User: An arginine on a strand of late blight resistance protein homolog R1A-3, from Solanoideae, stands out in this site, offering a binder both charge and backbone hydrogen bonds.

The target, possibly one domain of the protein, is: MGIQNVKKLGIRGYETDSNSIRDSGFLNNLVHLQQLETLSFIGCFPLLPSSAKAFPATLKKLKLGETYISWSYLDIVAELPNLEVLKLMDFACDGNEWYPNVRGFTRLNLLLIEVCYLKYWKATNDNFPVLERLVLRSCYNLKEIPIEFAEIHTLQLIELTRCLRELEESAARI

The starting 65-residue minibinder is: MLTEEEIEELIEAVKDSPISEEDAEELAALFGSKRTYIAPDGDTYAIFGFPRSDGKFNYMAAEID

In silico complex, binder last:
């Protein structure tokens, strides 16, 4: 297979009027990129893979923007075995609650969330066991970082920009 | 249709990891038709358009050497 050197791809998709894309061919071809490390989906609802196995296992960095997916979709992302960086930009996830339901994100060291409606975030150190940096930008409804993040021994930096004072106070207690 | 702002966002995601033209042609065979975009800084990108059931396109990009 001659595409082994492709390390980064960006994808721009657009909302469809109907059901999820069937037989697109795109998802079946994505796993052939055996050296892919960085993948960005911008506005690609519903192009996103429906299972972790549809992503290349080599993937280290994932960016989602304007995808408007459920926060619960991230349970699929959490199963990616080598993911180190997750960036959620520009209403990547829709809704006000994020309650991770799996122990995934086993290698995730950077979580960046920018521009979202997240209000209630219920998570523990088991959901982000090796997280080193948490970056929150323009998270206007979020007042509290999960207190159990104080037990993430690898956590070195919590960076807040254009967030509520209450969130700054919450982060200071971690 | 891909706007100029959308192109800029897409190419930023893939810069600094160029692939060969041969690899870009293989991507086109898998994902859709390719065109070449030369950014203002002179770097070259492949933009791939792949069709949707509604007759519109989704787009993919990679930097090429």
């Amino acid at each position: 297979m001659g595409i082994q050197n492709v390390k980064k791809l960006g994808i721009r998709g657009y909302e469809t009027d109907s059901n999820s894309i069937r037989d697109s061919g795109f998802l079946n071809n994505l796993v052939h990129l055996q050296q892919l490390e960085t993948l960005s989906f911008i506005g690609c609802f519903p192009l996103l893979p429906s299972s972790a196995k549809a992503f290349p296992a080599t993937l280290k960095k994932l960016k989602l923007g304007e995808t408007y997916i459920s926060w619960s979709y991230l349970d699929i992302v959490a199963e990616l075995p080598n993911l180190e960086v997750l960036k959620l930009m520009d209403f990547a996830c829709d809704g006000n609650e994020w309650y991770p339901n799996v122990r995934g994100f086993t290698r995730l060291n950077l979580l960046l969330i920018e521009v979202c409606y997240l209000k209630y975030w219920k998570a523990t150190n088991d959901n982000f066991p090796v997280l080193e940096r948490l970056v929150l930008r323009s998270c206007y409804n979020l007042k509290e970082i999960p207190i159990e993040f104080a037990e993430i021994h690898t956590l070195q930096l919590i960076e807040l920009t254009r967030c509520l004072r209450e969130l700054e106070e919450s982060a200071a207690r971690i | 249709m891909l706007t100029e702002e959308e192109i800029e966002e897409l190419i930023e995601a893939v810069k600094d990891s160029p692939i060969s033209e041969e690899d870009a042609e293989e991507l086109a065979a898998l994902f859709g038709s390719k065109r070449t975009y030369i950014a203002p800084d002179g770097d070259t990108y492949a933009i791939f358009g792949f069709p949707r059931s509604d007759g519109k396109f989704n787009y993919m990009a990679a930097e090429i050497d």

How do they meet?

Reply: All structures and effects on binding here are computed, not measured. That arginine is target R12. The binder's third strand pairs with the target's backbone at G10 and R12, its first helix lies across R12 and Y14, and its second helix covers a hydrophobic patch including target I3, V6 and F26. Each variant is built on the running best and compared with it.

User: What does L30N/Y59F do to the binder?

Reply: Predicted affinity falls, so the starting design stays. In the second helix, N30 keeps the backbone hydrogen bond to target N29 but loses leucine's packing on target I3 and N29. On the third strand, F59 retains tyrosine's contacts with target R12 and Y14. Lost packing is a plausible cause, though neither mutation is isolated.

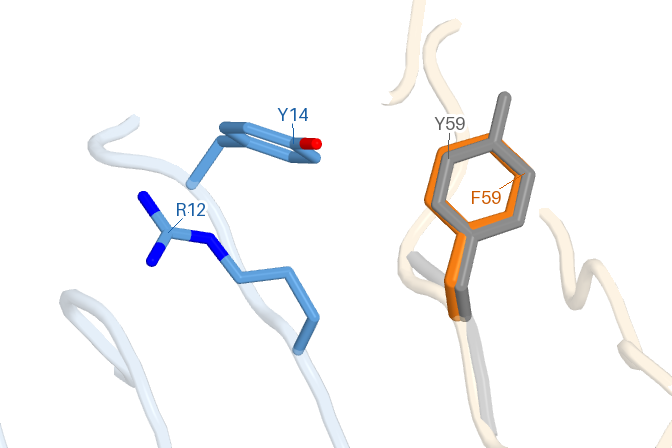
Y59F beside target R12 and Y14, with the old side chain gray, the new one orange and target residues blue. In every panel, a dashed line is a polar contact in that particular model; the description keeps to bonds found in a majority of the models.

User: And M60A, on the third strand?

Reply: The modelled interface improves, making this the running best. Methionine rests on target L9 and I11, which alanine only grazes. However, binder F31 now reaches target L9, and binder D23 hydrogen-bonds to target N5. The smaller side chain may let its neighbours settle closer.

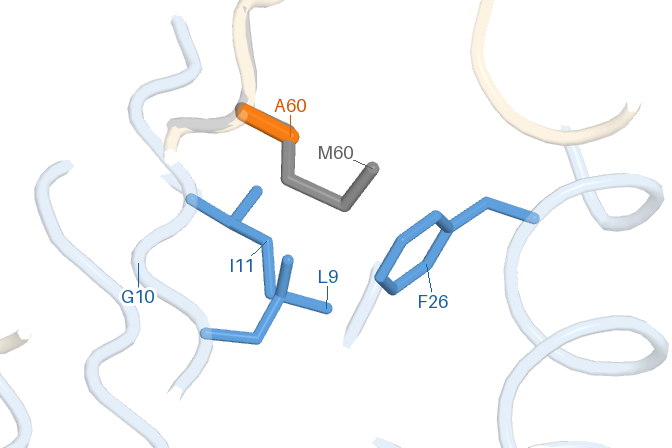
M60A with target L9, G10, I11 and F26.

User: What about Y59Q next door?

Reply: It is predicted to be severely damaging. Tyrosine pairs its backbone with target R12 and packs against target Y14; with glutamine, no reliable binding arrangement emerges. The ring may help anchor the strand.

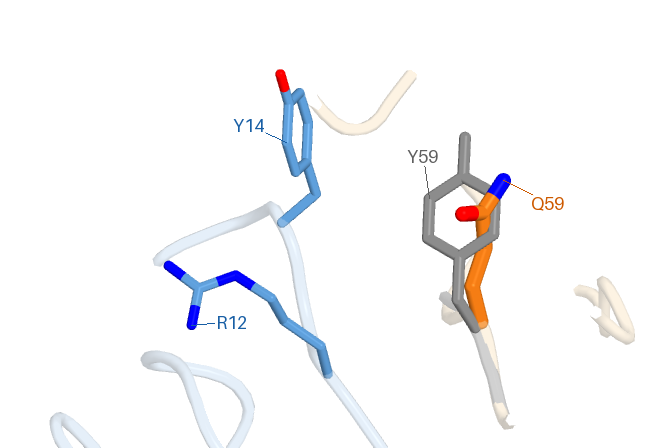
Y59Q near target R12 and Y14.

User: How does L27E fare in the second helix?

Reply: Predicted affinity falls sharply. Leucine sits against target I3 and V6, whereas the glutamate variant cannot be placed with confidence. Burying a charge against these hydrophobic residues is probably costly.

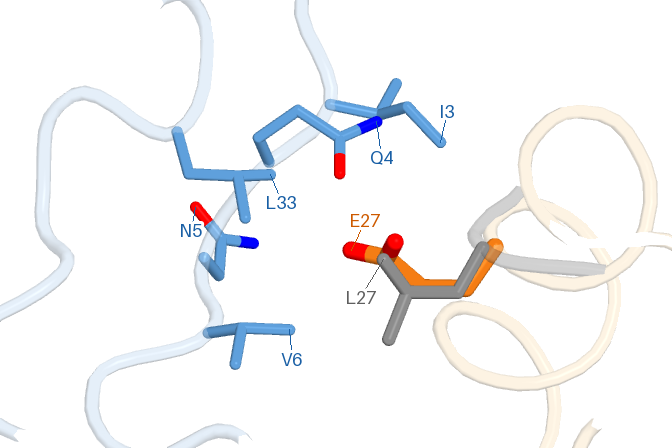
L27E with target I3, Q4, N5, V6 and L33.

User: And its neighbour, with E26D?

Reply: This is predicted to be tolerated, leaving the running best unchanged. Glutamate touches target G2 and hydrogen-bonds to the backbone of target I3. The shorter aspartate gives these up but packs on I3, as binder L30 now does, perhaps compensating.

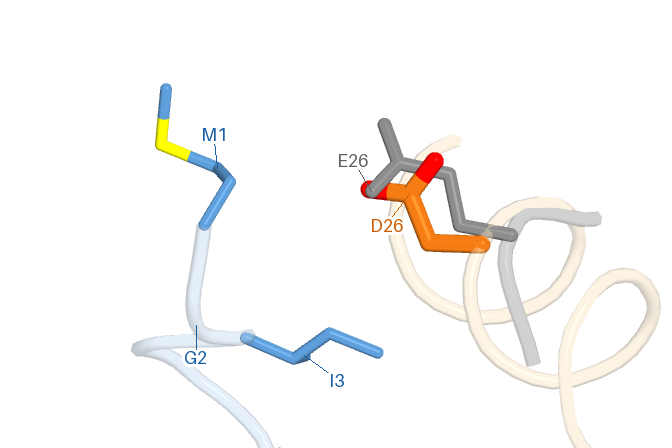
E26D beside target M1, G2 and I3.

User: What happens with I19Q, in the loop before that helix?

Reply: The modelled interface deteriorates greatly. Glutamine still touches target V6 and even adds a hydrogen bond to its backbone, while binder E26 loses its bond to target I3. The new bond seems a poor substitute for isoleucine's hydrophobic bulk.

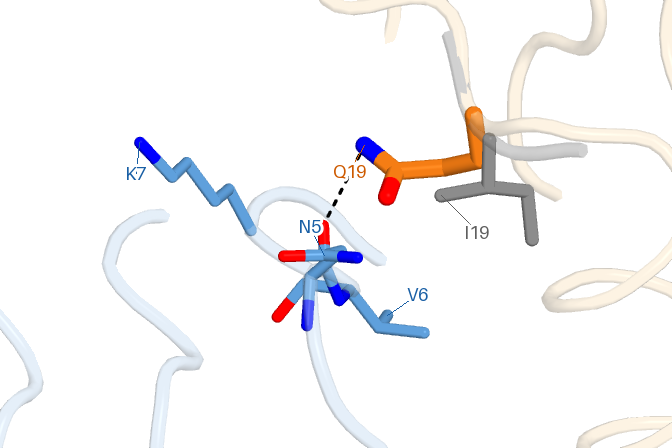
I19Q with target N5, V6 and K7.

User: What does Y59E do?

Reply: It is predicted to be very harmful. As with glutamine, the complex has no dependable model. An acid might seem suited to target R12, but apparently cannot replace the ring against target Y14.

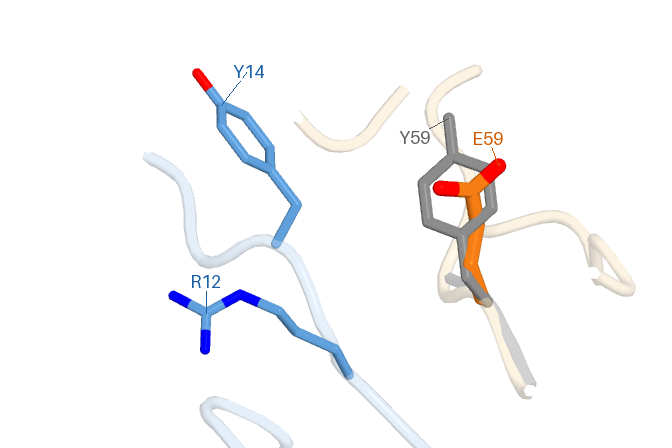
Y59E near target R12 and Y14.

User: And A61H, further along the strand?

Reply: Predicted affinity drops steeply. Alanine pairs backbone to backbone with target G10, and histidine leaves the binder without a convincing placement. There is probably too little room for a ring.

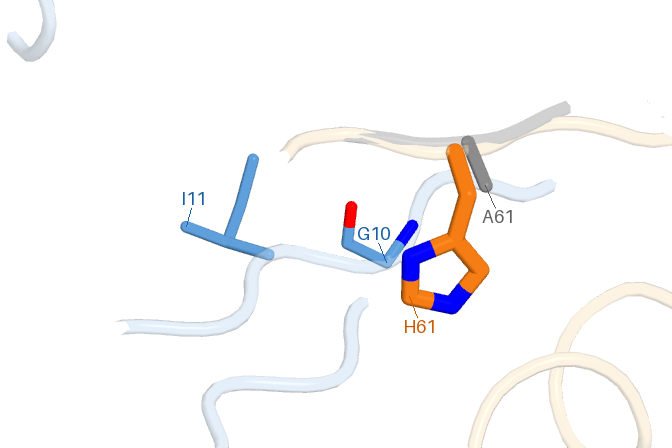
A61H with target G10 and I11.

User: How about A13D/I38T?

Reply: The pair is predicted to be highly advantageous and joins M60A in the running best. In the loop after the first helix, alanine scarcely reaches the target, whereas aspartate packs against target S40 and K63 and forms a salt bridge with that lysine. Position 38, on the binder's first strand, makes no lasting contact either way. The charge pairing is an attractive explanation, but the two mutations are not separated.

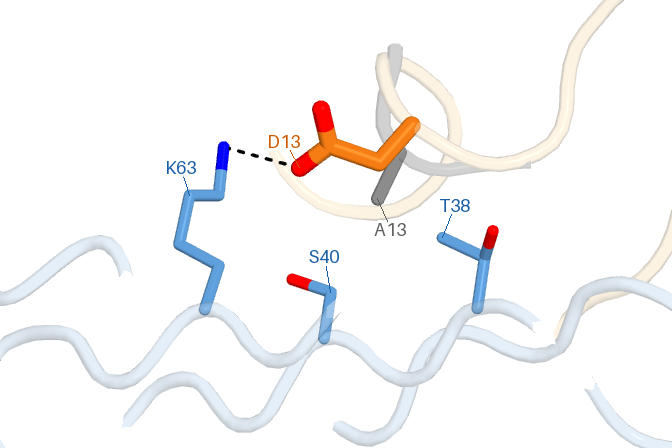
A13D with target T38, S40 and K63.

User: What comes of E26Q/R35E?

Reply: The modelled interface deteriorates badly. Q26 touches target I3 as glutamate does, and first-strand position 35 has no steady target contact before or after. Elsewhere, binder R52 and S53 lose contacts with target T16 and D23. Both mutations alter charge, but the local contacts don't explain the result.

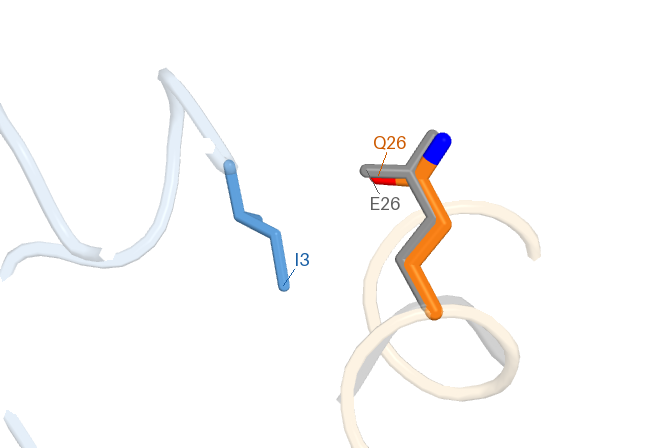
E26Q beside target I3.

User: And R52S/Y59L?

Reply: Predicted affinity falls a long way. On the second strand, arginine hydrogen-bonds to the backbone of target Y14 and touches target T16; serine does neither. L59 keeps the strand pairing but loses the packing on target Y14. Either loss could matter.

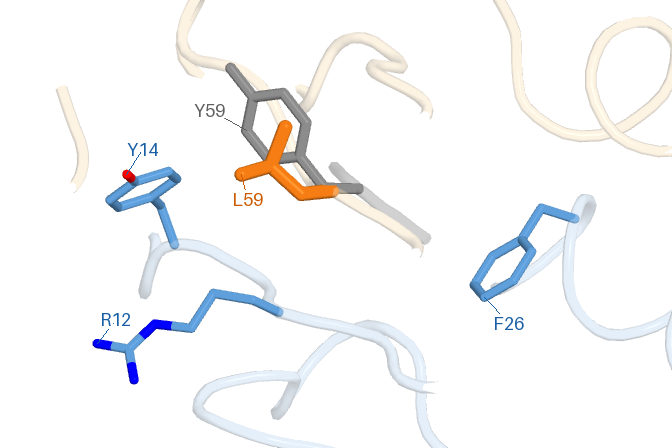
Y59L, from R52S/Y59L, with target R12, Y14 and F26.

User: What does E6K do in the first helix?

Reply: The reversal is predicted to be strongly damaging. Glutamate forms a salt bridge with target R12 and both hydrogen-bonds to and packs on target Y14. Lysine loses these and puts a positive charge beside R12, which likely repels it.

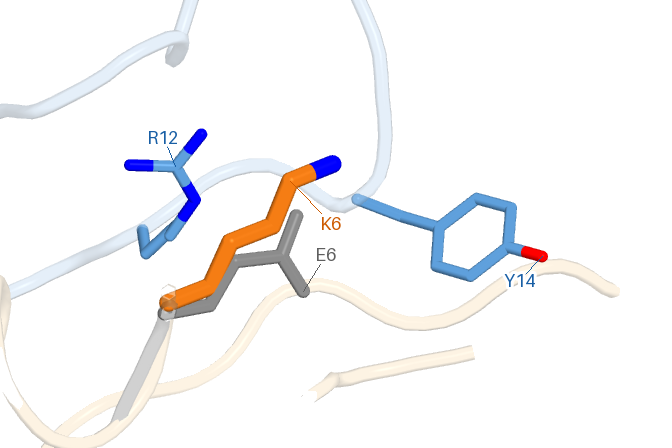
E6K beside target R12 and Y14.

User: What about D23E/D54E?

Reply: Lengthening both acids is predicted to be harmful. In the second helix, E23 keeps the hydrogen bond to target N5 and adds packing. In the loop, E54 loses aspartate's bond to target S20, and neighbouring R52 and S53 also lose hydrogen bonds to the target. The loop may be disturbed, though neither mutation can be singled out.

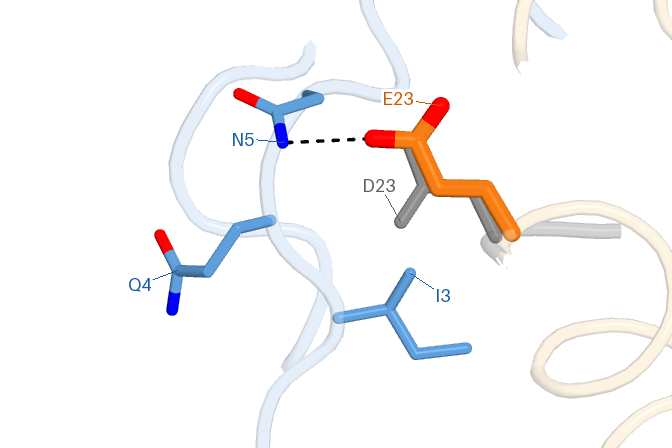
D23E with target I3, Q4 and N5.

User: And M1I, at the binder's N-terminus?

Reply: Predicted affinity falls. Both side chains merely brush target Y14, and binder R52 gains a bond to the backbone of target E15, so the contacts offer no explanation.

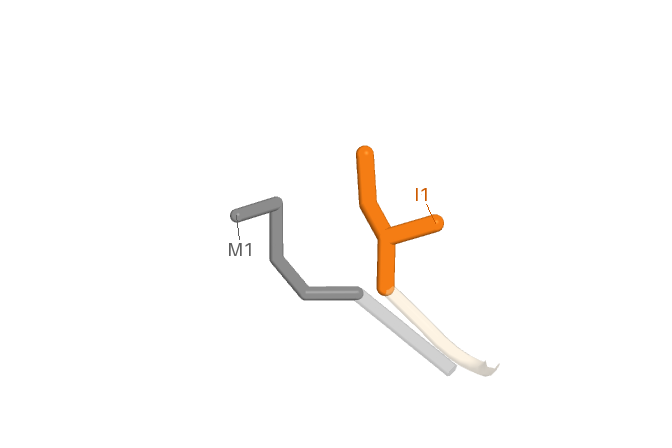
M1I, with no target residue close enough to be drawn.

User: How does V14T fare?

Reply: It is predicted to be helpful and is carried into the running best. Threonine resembles valine in shape and keeps this loop's packing on target K8 and L9. Binder N58 gains contact with target F45, while binder R52 leaves target T16. The hydroxyl may suit a partly exposed spot, but no new hydrogen bond to the target appears.

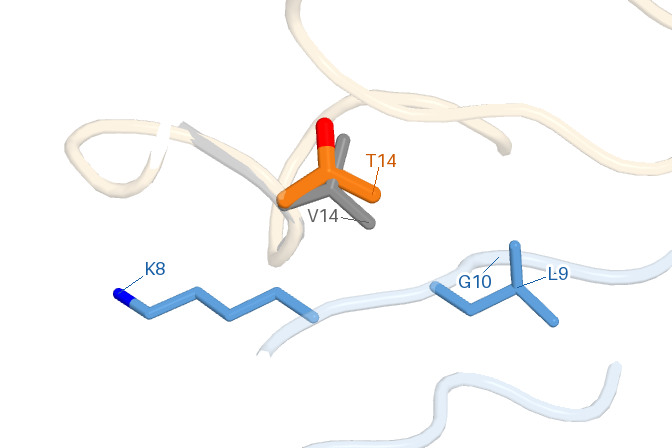
V14T with target K8, L9 and G10.

User: What about E6Q/A61I?

Reply: The modelled interface deteriorates markedly. Q6 touches target R12 but loses the salt bridge and its hold on target Y14. I61 keeps the backbone pairing and now presses on target G10. Lost charge and added bulk both fit the earlier variants at these positions, but their shares are unknown.

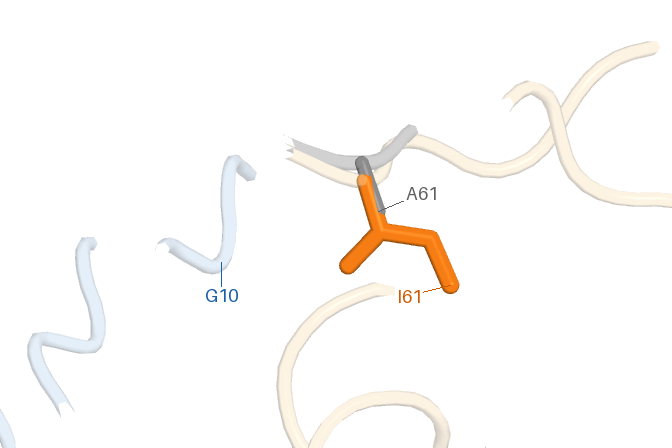
A61I beside target G10.

User: And E26S?

Reply: Serine is predicted to be damaging. It hardly reaches target G2 and I3, losing glutamate's packing and its hydrogen bond to the I3 backbone. Since aspartate is tolerated without that bond, the position may favor an acid near the start of this target helix.

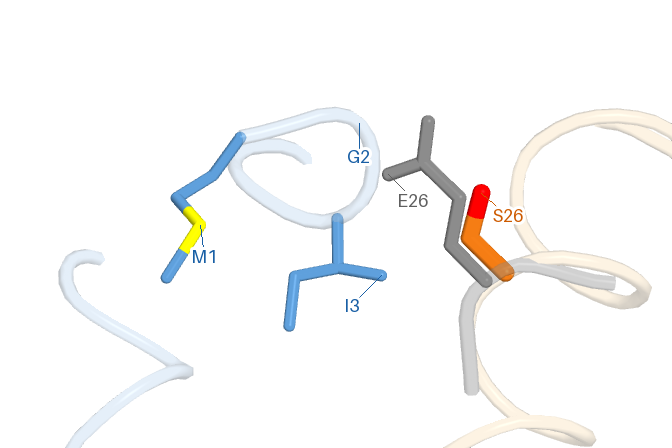
E26S with target M1, G2 and I3.

User: What does A62E do on the third strand?

Reply: Predicted affinity falls substantially. Alanine only skims target K8 and L9, while glutamate pushes against target V6 and L9. Binder F31 loses target L9, and binder L30 loses contacts with target N29 and H32. A bulky charge probably crowds this hydrophobic patch.

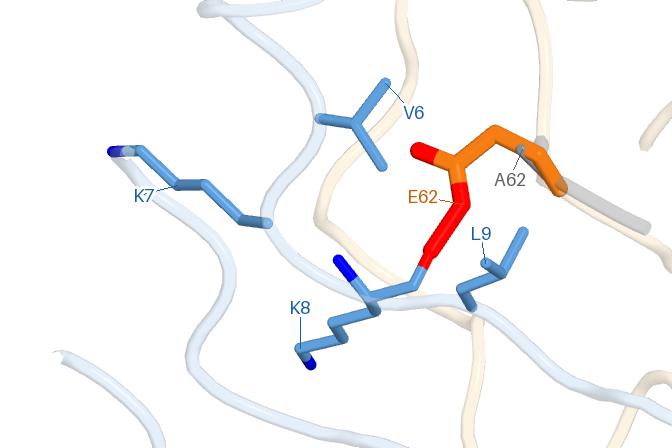
A62E with target V6, K7, K8 and L9.

User: And Y59L alone?

Reply: It is predicted to be very harmful, even with binder R52 intact. Leucine keeps the backbone pairing and touches target R12, but no longer packs on target Y14. Binder E6 also loses its hold on Y14 and its salt bridge to R12. This suggests that the ring organizes the surrounding contacts in a way that hydrophobicity alone cannot.

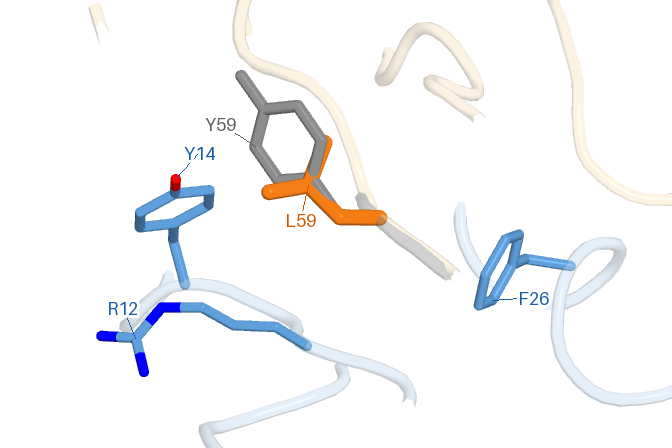
Y59L with target R12, Y14 and F26.

User: Which design is best overall?

Reply: The one carrying A13D/V14T/I38T/M60A, whose interface is confidently modelled and whose predicted affinity is far above the start's.

Its sequence is: MLTEEEIEELIEDTKDSPISEEDAEELAALFGSKRTYTAPDGDTYAIFGFPRSDGKFNYAAAEID

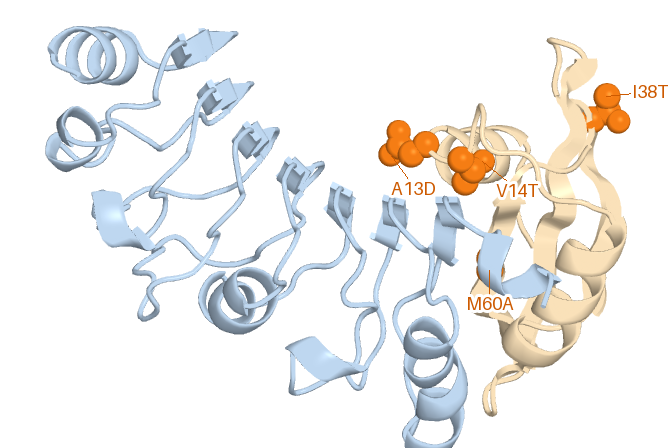
The final complex, with the target pale blue, the binder pale orange and side chains that differ from the start as orange spheres.

User: What does this target want from a binder?

Reply: The predictions favor a strand paired with target G10 and R12, carrying an aromatic ring at binder position 59 against target Y14 and small side chains at 60, 61 and 62. Beside it, they favor glutamate at 6, engaging target R12 and Y14.

On the hydrophobic patch, they favor nonpolar residues at binder 19 and 27, against target V6 and I3, with binder L30 and F31 extending the cover. Around the edges, they favor an acid at 26, threonine at 14 and probably aspartate at 13 facing target K63, although that mutation appears only together with I38T.

They weigh against losing the ring at 59, putting a positive charge at 6, enlarging 61 or 62, and bringing polar or charged side chains into the hydrophobic patch, even when doing so adds a contact.